Designing a minibinder against a GIY-YIG domain-containing protein

The starting design was a helical minibinder of 68 residues, set against a GIY-YIG domain-containing protein from Mastigocoleus. The target sequence may represent just one domain of that protein. All structures and binding outcomes described here were computed, and none was measured.

Target sequence: MIVPKAVKPKLLPSIRLDNLEKLPEIAAIYFVLNDKEEVLYIGKTENIKQKWNSNAKQELLKVTRNAIITYFPVASADSLNQIETTLIKWFKPEYNVTEKNDCQFR

Starting binder sequence: EESEESKELIRLFIQALRILYLAFGDTLSIKEIIKMARKQFEYIGKFFGINPEEVEEYIKEFIEAIEQ

Folding the sequences together gives this model.
């Protein structure tokens, strides 16, 4: 029994952009959500704190001012690709499927 | 007793199970997926102070639902 529509990124651990330094140094899948809880982007990283540094924050602010980062910790980095690919296929976020945007926060 | 914090943490574990089943259900057994989900829950629990034993009954219910 599969319930794919029950994946709700907003229920995952979250952080606001003014608190990014509080992120743990862990491997994770991350979601960029807008203020309507829509998934704008899905990415993977072996260190989410390093990924979401000040430069990445500034690049994201060029696209949206009210975004929230939520994340799914991944115990084994070997699983990152498969989980990311599956979630991108499921949510089809605008910034994952559009190649023309200058989304340097990736 | 299940507090509101415990209910939220159980929902996070169920999300982990669903994500991993969606990602690996075609290639891994349900036992392997549950093992991965428990490891994911340990990572989430470090940030929320979760006792992993609190979710064992939900794991049993999830397994029963899949086997039907």

Two binder helices lay against a largely nonpolar surface. Along helix 1, L12, Q15 and R18 met the target's N-terminal region, A16, I19 and L20 gathered around target F72, and L22, A23 and F24 rested on the target helix bearing Q82, I83 and T86. From helix 2, Q40, Y43 and I44 covered target F72 through A75, while F47 and F48 reached target I26 and P13, respectively. Each trial made one edit to the running best, initially this design.

Trial 1 made L22Q in binder helix 1, where leucine lay against target T86. For this variant, predicted binding deteriorated. Glutamine still touched T86, but binder L12 lost contact with target L12, which binder Q15 picked up. A polar amide probably suited this spot less well than a hydrocarbon side chain.

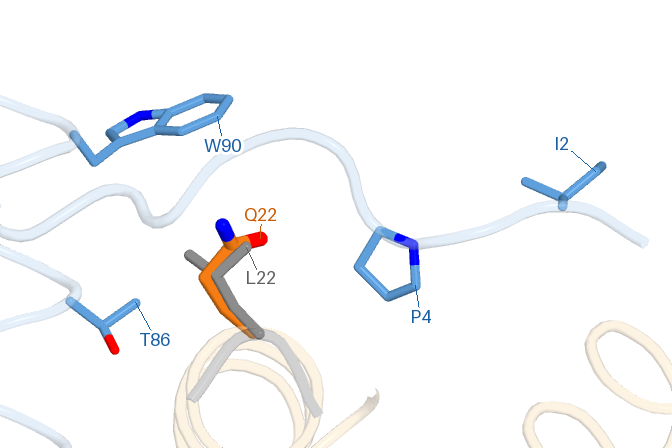
L22Q near target I2, P4, T86 and W90, with the old side chain gray, the new one orange and target residues blue. Only one of the repeated predictions is pictured each time, with dashes for its possible hydrogen bonds; only those that persist from model to model count as bonds in the text.

Trial 2 made A23Q. This helix 1 alanine sat against target I83 and T86, and its backbone hydrogen-bonded to target Q82. Relative to the running best, the edit seemed to disfavor complex formation in the model. The pose shifted, leaving glutamine on target T86 and W90 without the Q82 bond, and binder Q15 lost its bond to the target K8 backbone. The longer side chain likely could not fit where the helices approached closely.

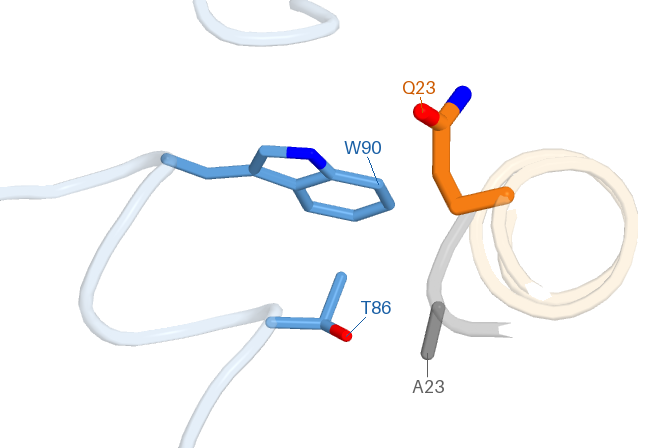
A23Q with target T86 and W90, the old binder superimposed on the new pose.

Trial 3 made L22M, replacing the leucine beside target T86. The edit was predicted to be neutral for binding, and the running best stayed. Methionine kept T86 and also reached target W90. Together with L22Q, this suggested that nonpolar character mattered more here than exact shape.

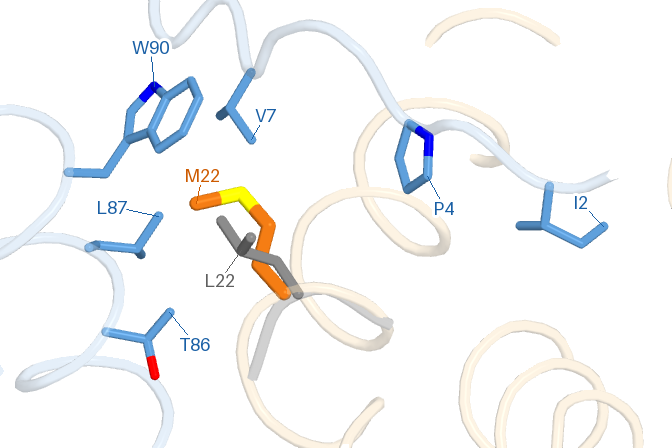
L22M among target I2, P4, V7, T86, L87 and W90.

Trial 4 made I19K in helix 1, where isoleucine nestled against target V7 and F72. Computationally, this binder bound far less favorably than the running best. No reliable pose emerged. Burying a charge between nonpolar residues is costly, which was the likely difficulty.

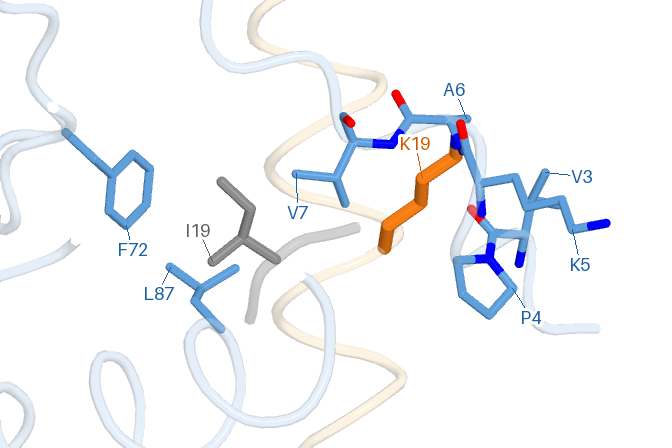
I19K overlaid on the earlier pose, with target V3 through V7, F72 and L87.

Trial 5 made Y21V, replacing a helix 1 tyrosine that only grazed target M1. Predicted binding persisted essentially unchanged, and the edit was not kept. Valine just brushed target I2, so the ring apparently contributed little at this stage.

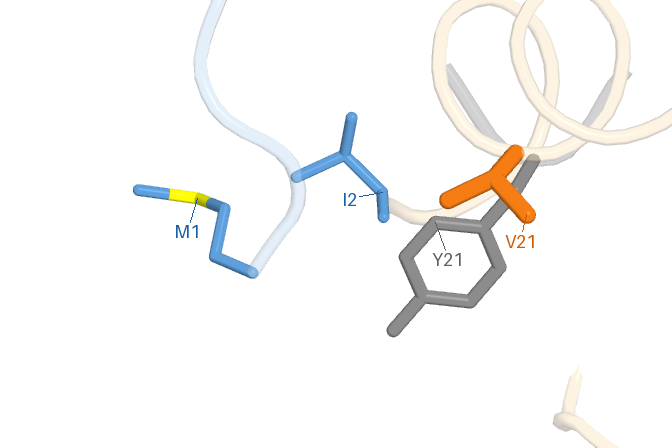
Y21V beside target M1 and I2.

Trial 6 made Y43F in helix 2, where tyrosine covered target P73, V74 and A75. The edit seemed to leave modelled complex formation unaffected and was not adopted. Phenylalanine retained those contacts and added target I26, suggesting that the hydroxyl was dispensable.

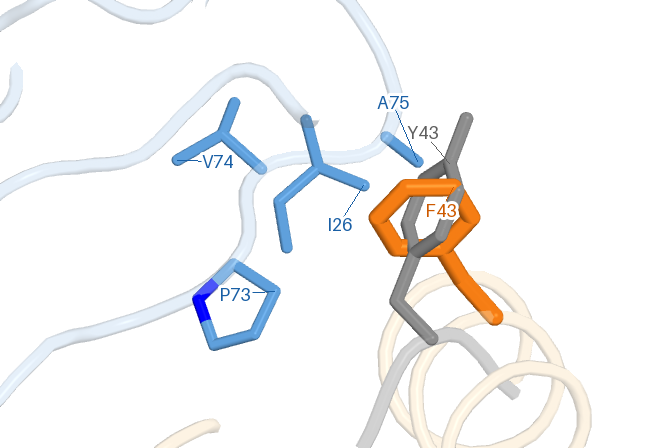
Y43F with target I26, P73, V74 and A75.

Trial 7 made Q40E in helix 2. Glutamine lay against target F72, V74 and A75 and hydrogen-bonded to the backbone of P73 and A75. The edit was predicted to be beneficial for binding, and this variant became the running best. Glutamate kept the packing and the A75 bond but lost the P73 bond. A carboxylate is a strong acceptor for a backbone NH, so one better hydrogen bond may have outweighed the loss.

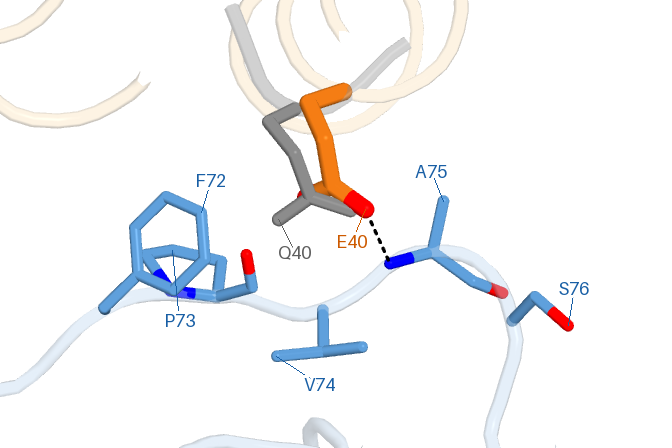
Q40E alongside target F72 through S76.

Trial 8 made Q15G. This helix 1 glutamine hydrogen-bonded to the target K8 backbone and leaned on target K8, L11 and L12. Computationally, the variant bound much less favorably than the running best. Glycine made only glancing contact with target A6 and V7. Losing both the bond and the packing probably loosened the hold on the target's N-terminal region.

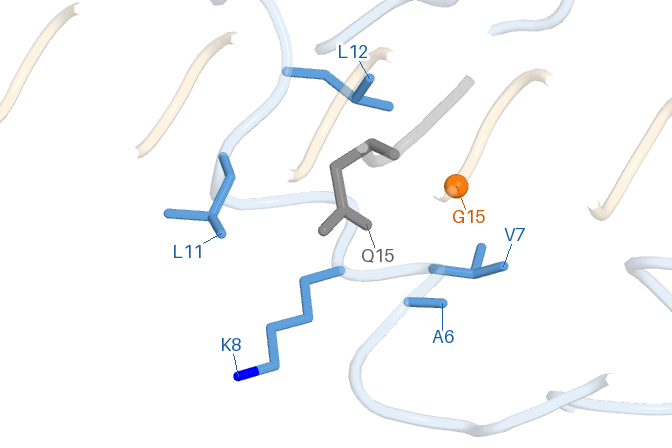
Q15G with target A6, V7, K8, L11 and L12.

Trial 9 made R11D in helix 1, where arginine scarcely reached target L11. Binding was predicted to stay about the same, and arginine was retained. Aspartate settled against target L11. Tolerance of a charge reversal suggested a peripheral position, open to solvent.

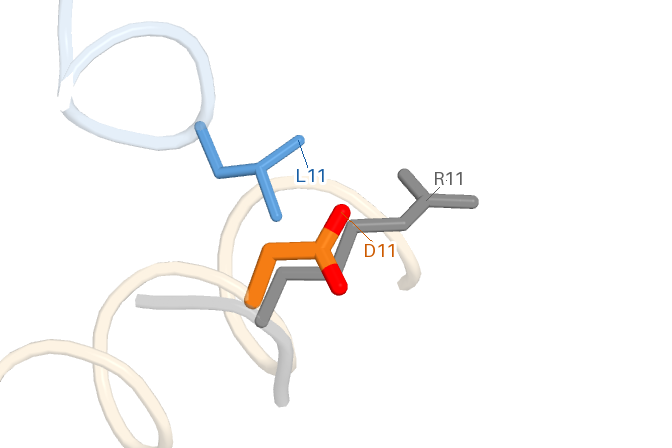
R11D next to target L11.

Trial 10 made A16R, replacing a helix 1 alanine tucked against target F72. Relative to the running best, the edit seemed to strongly disfavor complex formation in the model. The binder could not be placed with confidence. A space suited to a methyl group probably could not take a long, charged side chain.

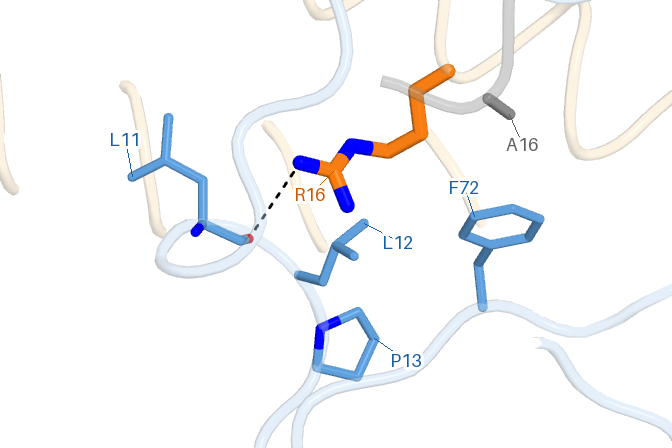
A16R with target L11, L12, P13 and F72.

Trial 11 made A23E, at the alanine that touched target I83 and T86 and bonded through its backbone to Q82. The edit was predicted to be highly detrimental to binding. No dependable pose was found. Both glutamine and glutamate had now fared worse than alanine, consistent with a tight, nonpolar site where charge added a further penalty.

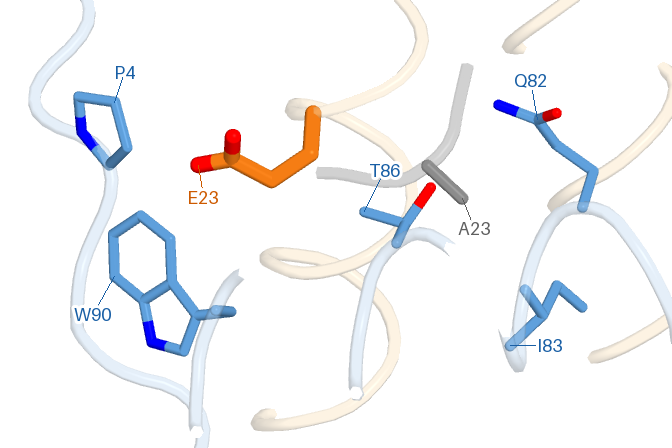
A23E overlaid on the earlier pose, with target P4, Q82, I83, T86 and W90.

Trial 12 made E40K. Glutamate rested on target F72, V74 and A75 and hydrogen-bonded to the A75 backbone. Computationally, the lysine variant bound far less favorably than the running best. Its placement was uncertain. Glutamine and glutamate can both accept a hydrogen bond through their side chains, whereas lysine cannot and brings a positive charge, which may explain the difference.

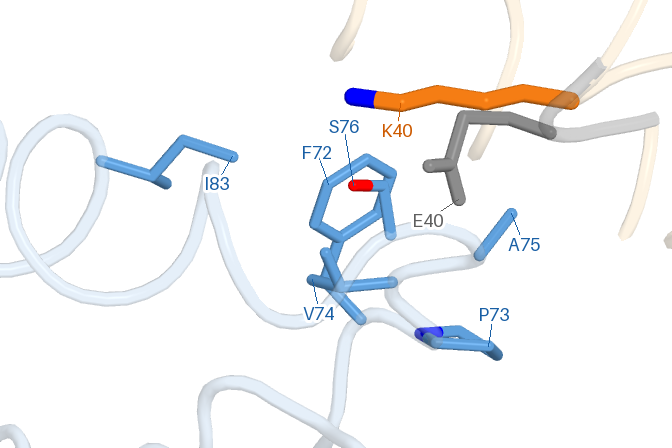
E40K overlaid on the earlier pose, with target F72 through S76 and I83.

Trial 13 made L9G, at a helix 1 leucine with no consistent target contact. Predicted binding improved greatly, and the variant, now carrying L9G+Q40E, became the running best. Glycine made no lasting contact either, but binder R18 left target K5, gained a hydrogen bond to the target V3 backbone and packed against A6 and V7. The benefit was presumably indirect, and the contacts did not reveal how the edit brought this about.

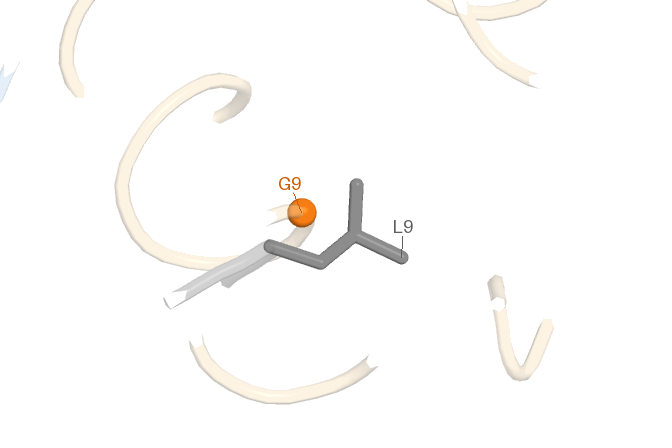
L9G, with no target residue near enough to be drawn.

Trial 14 made R18F in helix 1. Arginine hydrogen-bonded to the backbone of target V3 and A6 and lay along P4, A6 and V7. The edit seemed to strongly disfavor modelled complex formation. Phenylalanine touched V3 and A6 but made neither bond, and binder Y21 lost target P4 and K5. Arginine's ability to donate hydrogen bonds to backbone carbonyls probably secured this loop in a way a nonpolar ring could not.

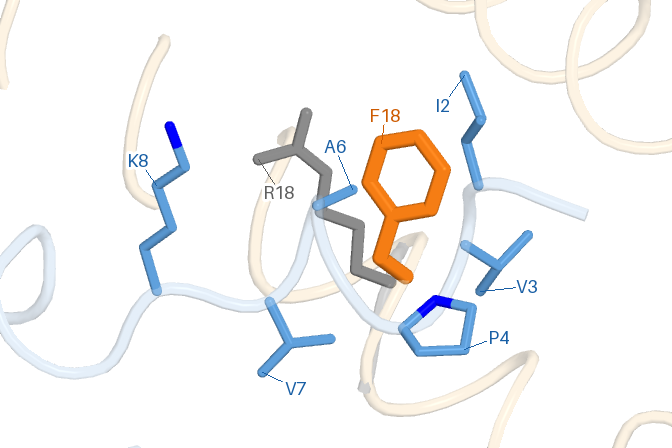
R18F with target I2, V3, P4, A6, V7 and K8.

Trial 15 made I10R, at a helix 1 isoleucine without persistent target contact. The edit was predicted to be very detrimental to binding. The new arginine also stayed off the target, yet binder R18 lost its bond to target V3 and its packing on P4 and V7. The isoleucine may have supported the binder's own fold, though the contacts could not establish that.

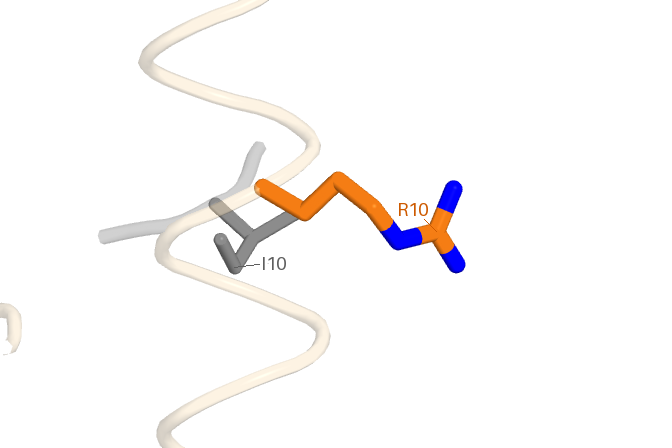
I10R, with no target residue within drawing range.

Trial 16 made I66V in helix 3, where isoleucine touched target P4 in the running best. Computationally, this binder bound comparably, and it was not carried forward. Valine still met P4, so the missing carbon apparently mattered little.

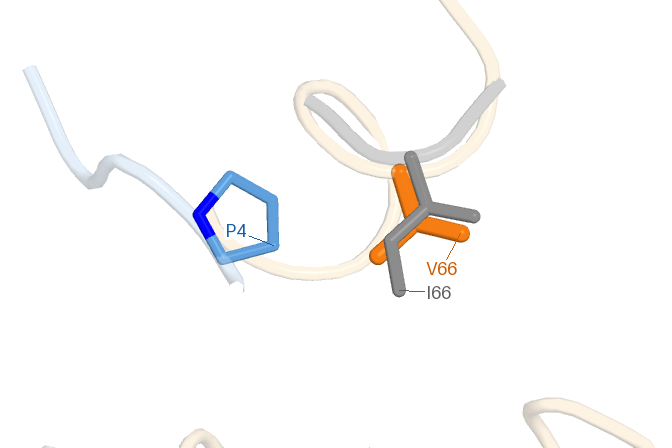
I66V beside target P4.

Trial 17 made E67N, at a helix 3 glutamate with no stable target contact. Predicted binding persisted about unchanged, and glutamate stayed. Asparagine did not engage the target either, as might be expected of an exposed residue near the chain's end.

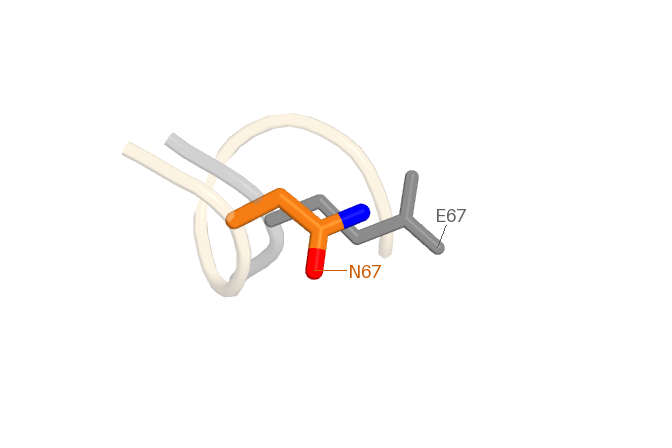
E67N, with no target residue close enough to appear.

Trial 18 made F47L in helix 2. This phenylalanine had touched target I26 at the start but had no regular contact in the running best. The edit seemed to favor complex formation in the model, and the variant became the running best. Leucine packed against target I26 and P73, while binder L12 and I19 both gained contact with target L12. The smaller, branched side chain probably fitted this patch better than a flat ring.

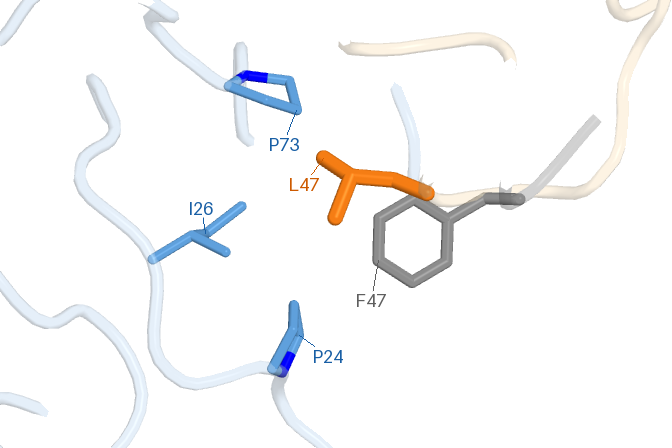
F47L with target P24, I26 and P73.

The overall best design carried L9G+Q40E+F47L. It was predicted to bind far better than the starting design, with a confidently modelled interface that now included helix 3 against target I2 and P4.

Final binder sequence: EESEESKEGIRLFIQALRILYLAFGDTLSIKEIIKMARKEFEYIGKLFGINPEEVEEYIKEFIEAIEQ

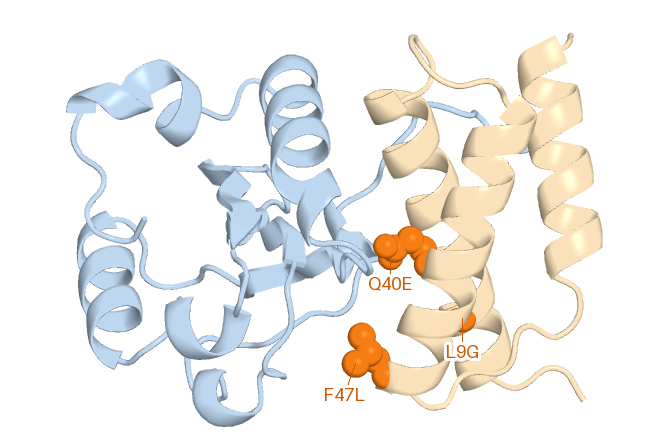
The whole final complex, with the target pale blue, the binder pale orange and side chains that differ from the start as orange spheres.

The predictions favored a nonpolar center with little room to spare. Binder positions 16 and 23 were best left as alanine against target F72 and the I83 and T86 patch, and position 19 as isoleucine against target V7, L12 and F72. Long polar or charged replacements at these positions were disfavored. Binder position 22 took leucine or methionine over glutamine, position 43 accepted either tyrosine or phenylalanine, and position 47 preferred leucine to phenylalanine against target I26 and P73.

Around that center, the predictions favored side chains that hydrogen-bond to the target backbone: binder Q15 to K8, R18 to V3 and A6, and E40 to A75. Replacements unable to make those bonds were the ones to avoid. Binder positions 11, 21, 66 and 67 tolerated the edits tried. Positions off the interface could still matter, since the predictions strongly favored glycine over leucine at binder position 9, and isoleucine over arginine at position 10.